# Fitting a nanobody to an anti-restriction nuclease

How does a protein grip a surface where acidic side chains lie beside greasy ones? Carboxylates are costly to pull out of water, while hydrophobic groups gain from being covered. A largely helical site on our target, an anti-restriction nuclease, presents both to a nanobody. Every structure and effect here is a prediction, with no binding measurements behind it.

Target sequence: MIIDSQSVVQYTIKIDILEELYKFLPNLYYSIVNELVEELHLENNDFLIGTYKDLSKAGYFYVIPAPGKSIDDVLKTIMIYVHDYEIEDYFE

Starting nanobody: QVQLQESGGGLVQAGGSLRLSCAASGNTSSVRSMGWYRQAPGKEREFVAAIDRKGLAAYADSVKGRFTISRDNAKNTVYLQMNSLKPEDTAVYYCASRRKEYWGQGTQVTVSS

The two are predicted to dock like this:
């Protein structure tokens, strides 16, 4: 009996502080998001993350955990990286 | 400008526990998220755990459920509680800033069977 190939599960997440950053400082938003995605991929091999081209989707990311990896664990990792940018300091 | 000093390594039997500490000194206001990494003989250095200033933690799959990272911001110290240790946990453990700009010198952990 052949067991089905593993399914890819894709999530869409919204990171509110990044959506807020886009509204006020869009050039900084793109710089941070590019670095964030690059750093996450360089240092982690158990999920994929990316952005959407649609400008109405600023602050949204697609996330694809590796099979068996919890989305909750992946979100914790992503938020650690996001928090290090201390984005709220740019708003005062 | 930031110095990181690990302590708490040693020899322990399989199934045992150790608690590692990483004390930061110098310009500690620039210290943000911190992590633990390890390198076993003949292997590449690998991620173990990380924690941000607010206490949010993430772990490698190989240690989840057995290791706990924590921090005391008043003492500028990060801890790694290692329970249910296995021989494959044997490595030099390093603490580092997330962007890897500051590293400690490492502490040896050896788990005998």
């Amino acid at each position: 009996m052949i067991i089905d190939s593993q399914s890819v599960v894709q999530y869409t997440i919204k990171i509110d502080i990044l959506e807020e950053l886009y509204k006020f400082l869009p050039n900084l938003y793109y710089s941070i998001v590019n670095e964030l995605v690059e750093e996450l991929h360089l240092e982690n091999n158990d999920f994929l993350i990316g952005t959407y081209k649609d400008l109405s989707k600023a602050g949204y990311f697609y996330v694809i955990p590796a099979p068996g990896k919890s989305i909750d664990d992946v979100l914790k990792t992503i938020m650690i990286y996001v928090h290090d940018y201390e984005i709220e300091d740019y708003f005062e | 400008q930031v110095q990181l000093q690990e302590s708490g390594g040693g020899l322990v039997q399989a199934g045992g526990s150790l608690r590692l500490s990483c004390a930061a000194s110098g310009n500690t206001s620039s210290v943000r998220s911190m992590g633990w990494y390890r390198q076993a003989p003949g292997k590449e250095r690998e991620f173990v755990a990380a924690i941000d200033r607010k206490g949010l933690a993430a772990y490698a799959d190989s240690v989840k459920g057995r290791f706990t990272i924590s921090r005391d911001n008043a003492k500028n110290t990060v801890y790694l509680q290692m329970n249910s240790l296995k021989p494959e946990d044997t490595a030099v453990y390093y603490c580092a800033s997330r962007r890897k700009e500051y590293w400690g010198q490492g502490t040896q952990v050896t788990v005998s069977s």

Numbering is sequential along each chain, and substitutions are always in the nanobody. Each trial modifies the current lead, the best design so far, and is compared with it.

## Trial 1: S33A/R99G

Q: Nanobody Ser33, in CDR1, hydrogen-bonds to target Asp84, while Arg99, in CDR3, forms salt bridges with target Glu35 and Glu39. What does trimming them with S33A/R99G do?

A: Predicted binding is weaker, and no reliable pose emerges. Losing the hydroxyl, the positive charge or both may be responsible.

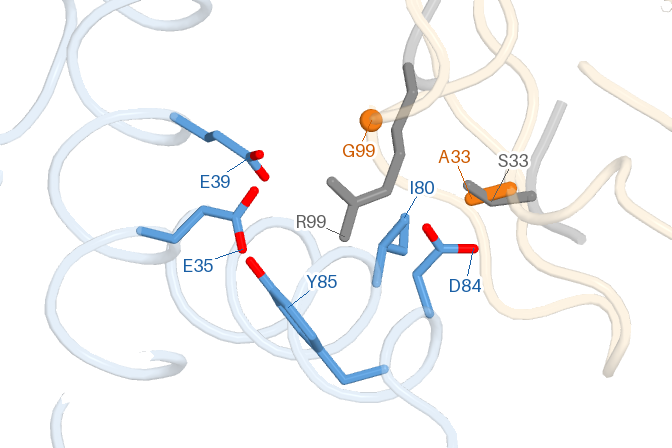
R99G/S33A near target Glu35, Glu39 and Asp84, with old side chains gray, new ones orange and target residues blue. Each close-up shows one of several predicted models, with close polar atoms joined by dashes; only those that persist from model to model count as bonds in the text.

## Trial 2: R53I/K54Q/L56M

Q: In CDR2, Arg53 pairs with target Glu86, Lys54 grazes target His83 and Glu88, and Leu56 rests against target Lys76, Met79 and Ile80. How does R53I/K54Q/L56M fare?

A: It is predicted to diminish binding. The new contacts are uncertain, but removing two positive charges near carboxylates is plausibly costly.

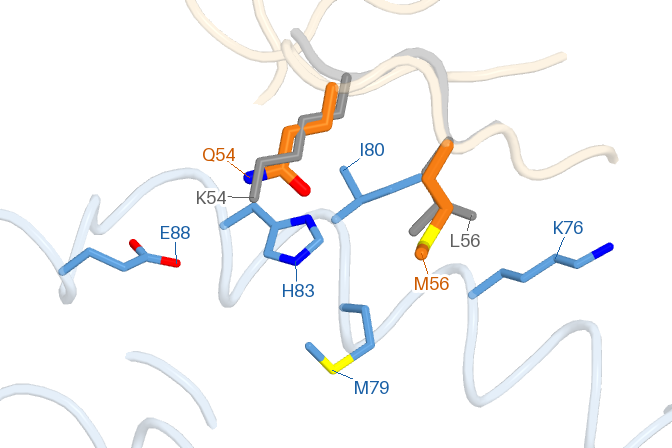
L56M/K54Q beside target Met79, Ile80, His83 and Glu88.

## Trial 3: D52G/R99K

Q: CDR2's Asp52 lies against target Ile80 and hydrogen-bonds to target His83. What if D52G removes that side chain while R99K keeps a cation facing the target's glutamates?

A: Predicted binding is weaker, with no dependable placement. Glycine may sacrifice the hydrogen bond, or lysine may imitate arginine poorly.

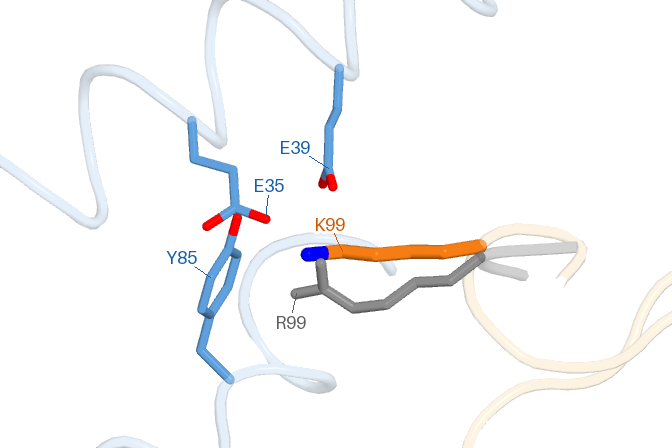
R99K laid onto the earlier pose, near target Glu35 and Glu39.

## Trial 4: R32K/A58V

Q: CDR1's Arg32 hydrogen-bonds to the backbone of target Asp84 and pairs with target Glu86. CDR2's Ala58 just reaches target Thr77 and Ile80. What follows from R32K/A58V?

A: The pair is predicted to boost binding greatly and becomes the current lead. Lys32 keeps arginine's contacts and Val58 settles against target Ile80, although nanobody Asp61 loses its salt bridge to target Lys69. Better hydrophobic coverage is a plausible reason, but neither substitution is tested alone.

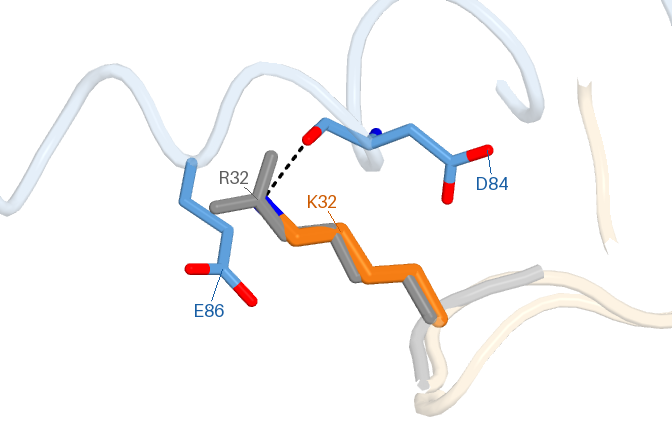
R32K beside target Asp84 and Glu86.

## Trial 5: S33D/R99L

Q: Suppose S33D/R99L puts an acid where serine bonds to target Asp84, and a hydrocarbon where arginine meets target Glu35 and Glu39. What would you expect?

A: Predicted binding is much weaker. The pose is unresolved, though repulsion between acids and lost salt bridges are likely contributors.

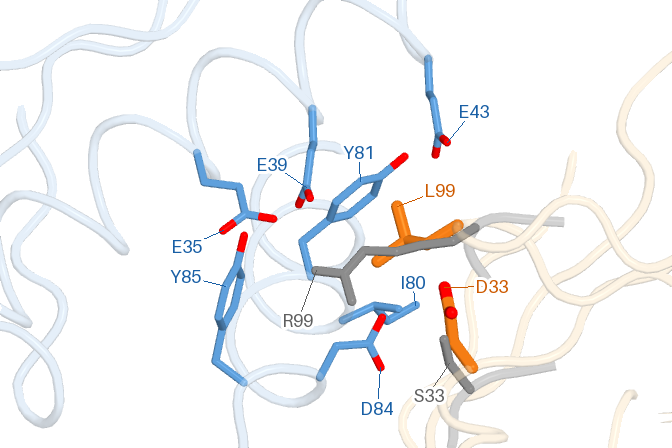
R99L/S33D near target Glu35, Glu39 and Asp84.

## Trial 6: K32L/L56R

Q: Nanobody Lys32 pairs with target Glu86, and Leu56 covers target Lys76, Met79 and Ile80. What happens when K32L/L56R exchanges their chemical characters?

A: The exchange is predicted to diminish binding sharply, leaving no trustworthy pose. Each side chain probably mismatches its surroundings, with leucine facing an acid and arginine a greasy patch.

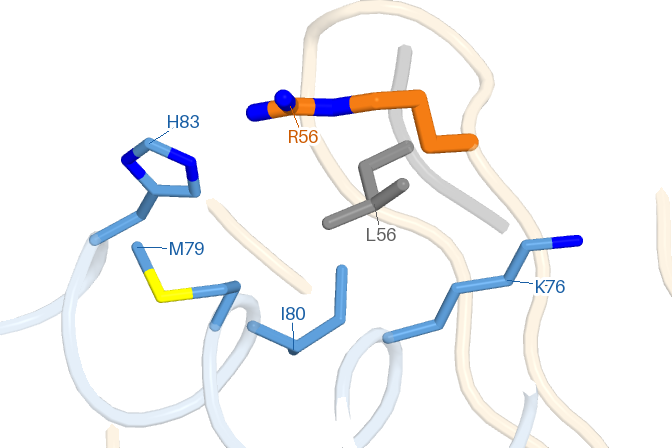
L56R beside target Lys76, Met79 and Ile80.

## Trial 7: D52P/R98T/R99I

Q: CDR3's Arg98 bridges to target Glu39 and Asp84 and leans on target Tyr81. D52P/R98T/R99I replaces it, its glutamate-binding neighbor and the partner of target His83. What results?

A: Predicted binding is far weaker, and contacts cannot be assigned. Two cations disappear and proline may distort CDR2, so the cause is ambiguous.

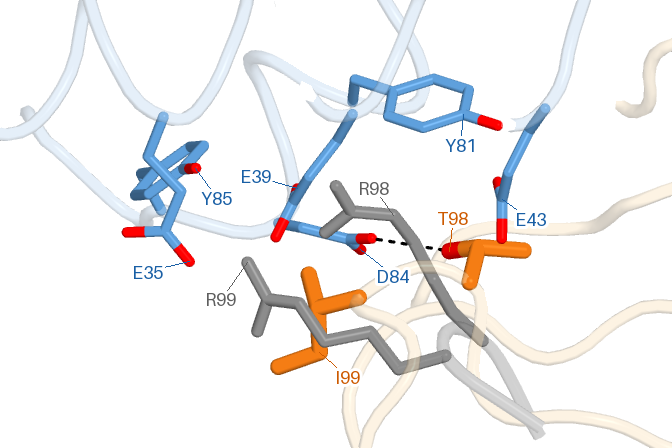
R99I/R98T near target Glu39, Tyr81 and Asp84.

## Trial 8: S33R

Q: Nanobody Ser33 bonds to target Asp84 through both backbone and side chain. What if S33R offers that acid a positive charge?

A: This substitution alone is predicted to diminish binding severely. No clear pose remains, suggesting that fit matters more than charge here: arginine may be too large for serine's close hydrogen bonding.

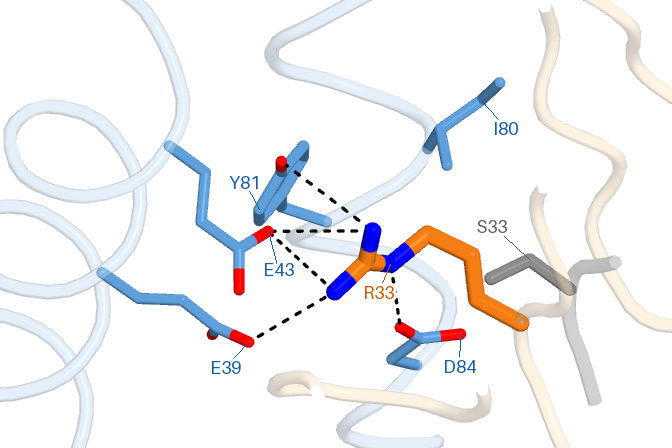
S33R near target Ile80, Tyr81 and Asp84.

## Trial 9: K32T/D52E/R53H

Q: In the current lead, Lys32 pairs with target Glu86, Arg53 only brushes it, and Asp52 bonds to target His83. Where does K32T/D52E/R53H take us?

A: To much weaker predicted binding, without a settled pose. Less positive charge and a longer acid at position 52 could both contribute.

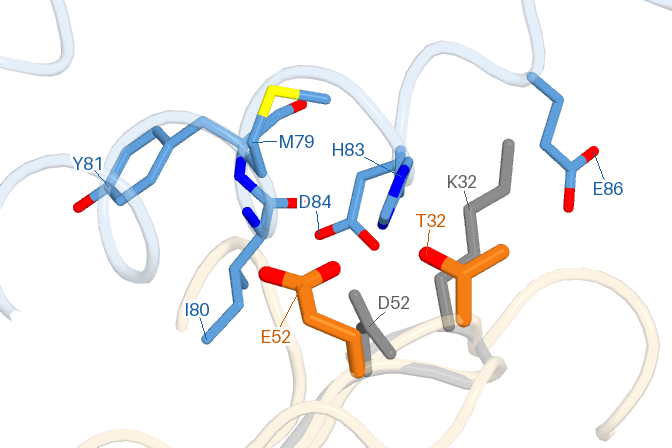
D52E/K32T laid onto the earlier pose, near target His83, Asp84 and Glu86.

## Trial 10: S29D

Q: CDR1's Ser29 makes no consistent contact with the target. Does S29D matter?

A: It is predicted to boost binding and is carried forward. Asp29 has no steady target partner either, so its contacts do not explain the gain.

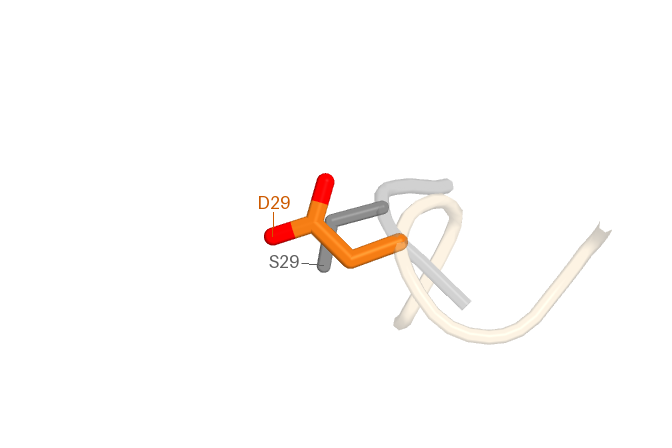
S29D, with no target residue close enough to draw.

## Trial 11: S33M/R53F

Q: Nanobody Ser33 bonds to target Asp84, and Arg53 now forms a salt bridge with target Glu86. How does the hydrophobic pair S33M/R53F do?

A: Predicted binding is far weaker. The placement is uncertain, but both target carboxylates presumably lose polar partners.

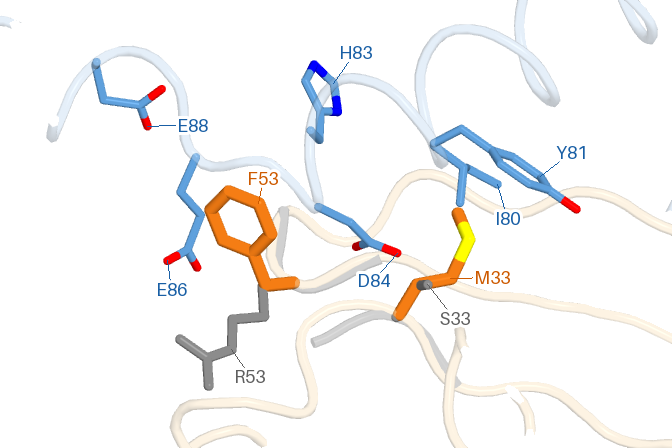
S33M/R53F laid onto the earlier pose, near target Asp84 and Glu86.

## Trial 12: S33E/A50H

Q: CDR2's Ala50 skims target Ile80, while Ser33 holds target Asp84. What comes of enlarging both with S33E/A50H?

A: The change is predicted to diminish binding greatly, with no convincing pose. Crowding and repulsion from target Asp84 are reasonable suspects.

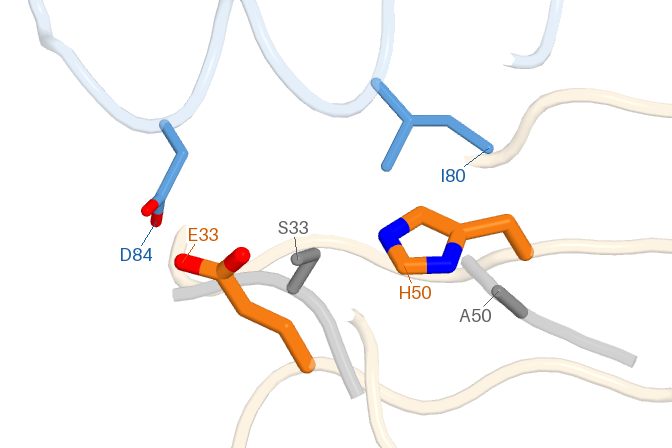
S33E/A50H beside target Ile80 and Asp84.

## Trial 13: A57T/Y59M/R98N

Q: In CDR2, Ala57 grazes target Lys76 and Ile80, and Tyr59 has no steady contact. Nanobody Arg98 bridges to target Glu39, Glu43 and Asp84. What does A57T/Y59M/R98N do?

A: Predicted binding is stronger, and all three join the current lead. Thr57 keeps alanine's light contacts, Met59 brushes target Asp73, and Asn98 only grazes target Asp84. Meanwhile nanobody Lys100 gains a salt bridge to target Glu43, which may help offset those lost. No single substitution can be credited.

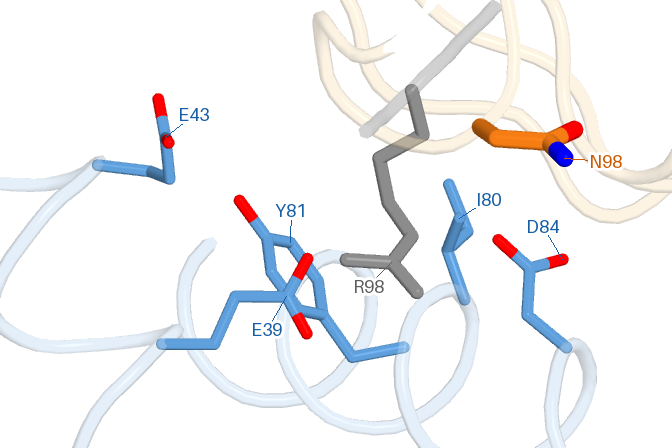
R98N near target Glu39, Glu43 and Asp84.

## Trial 14: L56N/K100L

Q: Nanobody Leu56 covers target Met79 and Ile80, and CDR3's Lys100 pairs with target Glu43. What about L56N/K100L?

A: Much weaker binding is predicted, and the pose is undetermined. The variant probably gives up both hydrophobic packing and a salt bridge.

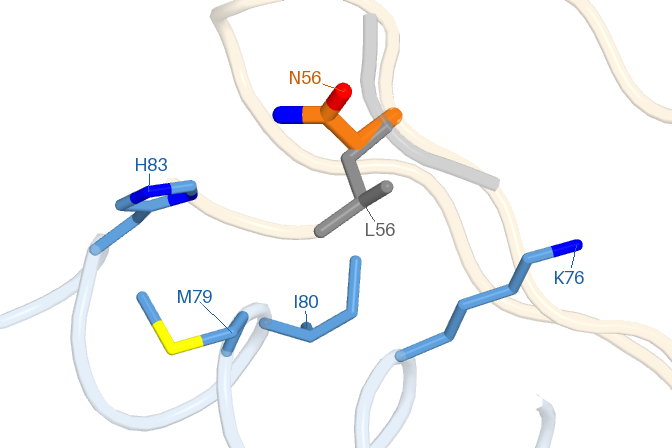
L56N beside target Lys76, Met79 and Ile80.

## Trial 15: T57P

Q: Nanobody Thr57 makes only glancing contact with target Lys76 and Ile80. What effect does T57P have?

A: It is predicted to diminish binding sharply. Pro57 still grazes target Lys76, but nanobody Lys32 and Lys100 lose their salt bridges to target Glu86 and Glu43. Proline's constrained backbone may shift how the whole nanobody sits.

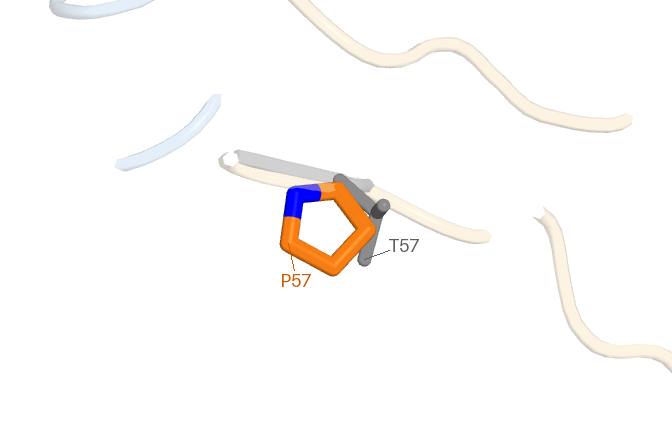
T57P, with no target residue near enough to draw.

## Trial 16: K32R/I51F/T57K

Q: Nanobody Lys32 contacts target Asp84 and Glu86, CDR2's Ile51 has no regular target partner, and Thr57 skims target Lys76 and Ile80. How does K32R/I51F/T57K compare?

A: Predicted binding is far weaker, with no reliable geometry. Since arginine served at position 32 earlier, suspicion falls more on phenylalanine's bulk or a cation near target Lys76.

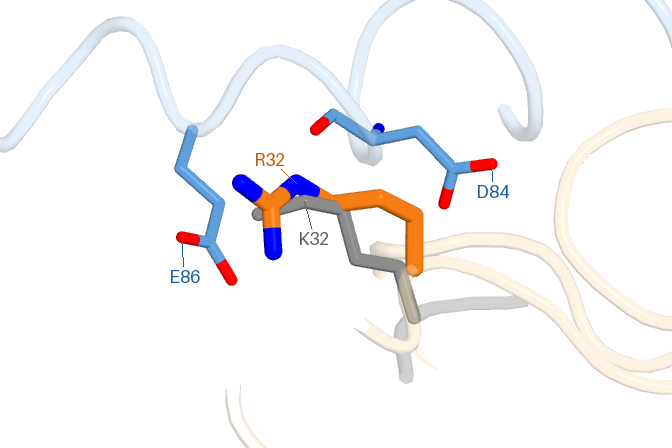
K32R laid onto the earlier pose, beside target Asp84 and Glu86.

## Trial 17: L56R

Q: Nanobody Leu56 still lies against target Lys76, Met79 and Ile80. What does L56R do by itself?

A: It is predicted to diminish binding greatly. No secure pose is found; arginine likely suits neither the hydrophobic patch nor the target's nearby lysine.

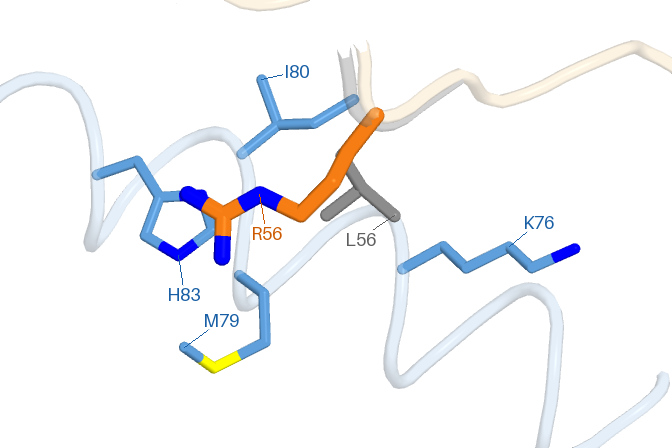
L56R laid onto the earlier pose, near target Lys76, Met79 and Ile80.

## Trial 18: I51K/D52G/R99P

Q: Nanobody Ile51 lacks a steady target contact, Asp52 bonds to target His83, and Arg99 engages target Glu39 and Tyr81. What follows from I51K/D52G/R99P?

A: Predicted binding is much weaker, and the new contacts are unknown. Lost polar interactions, altered loop shapes or both could explain it.

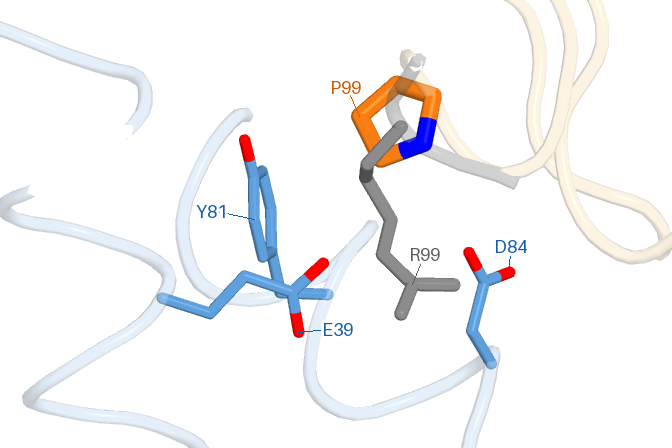
R99P laid onto the earlier pose, near target Glu39 and Tyr81.

## The resulting design

The best design carries S29D/R32K/A57T/A58V/Y59M/R98N. Its interface is modelled with confidence, and its predicted binding is far stronger than the starting nanobody's.

Final sequence: QVQLQESGGGLVQAGGSLRLSCAASGNTDSVKSMGWYRQAPGKEREFVAAIDRKGLTVMADSVKGRFTISRDNAKNTVYLQMNSLKPEDTAVYYCASNRKEYWGQGTQVTVSS

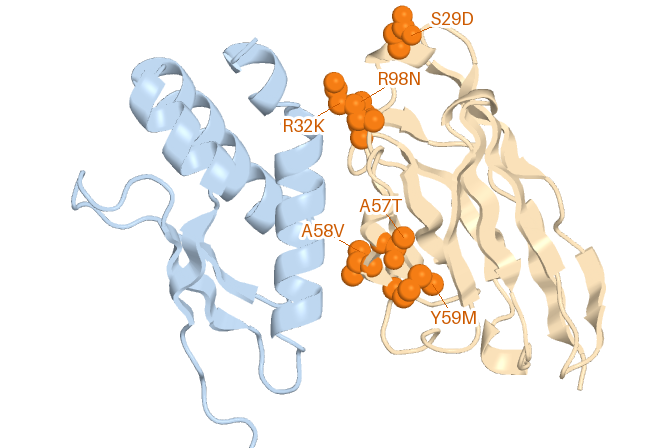
The final complex, with the target pale blue, the nanobody pale orange and substituted side chains as orange spheres.

## What this target wants

The predictions favor a hydrophobic center ringed by well-placed positive charges. Nanobody Leu56 and Val58 supply aliphatic side chains for the patch around target Ile80. Around them, nanobody Lys32 and Arg53 pair with target Glu86, while nanobody Lys54, Lys64, Arg99 and Lys100 meet target Glu88, Asp73, Glu39 and Glu43, respectively. Short polar side chains complete the fit, with nanobody Ser33 at target Asp84 and nanobody Asp52 at target His83.

Single substitutions argue against arginine at nanobody positions 33 and 56, and proline at 57. Combined ones suggest, less directly, keeping Asp52 and Arg99. More positive charge is not automatically favored, since the best design gains Asp29 and gives up Arg98. The predictions favor cations where they have both room to fit and a carboxylate within reach.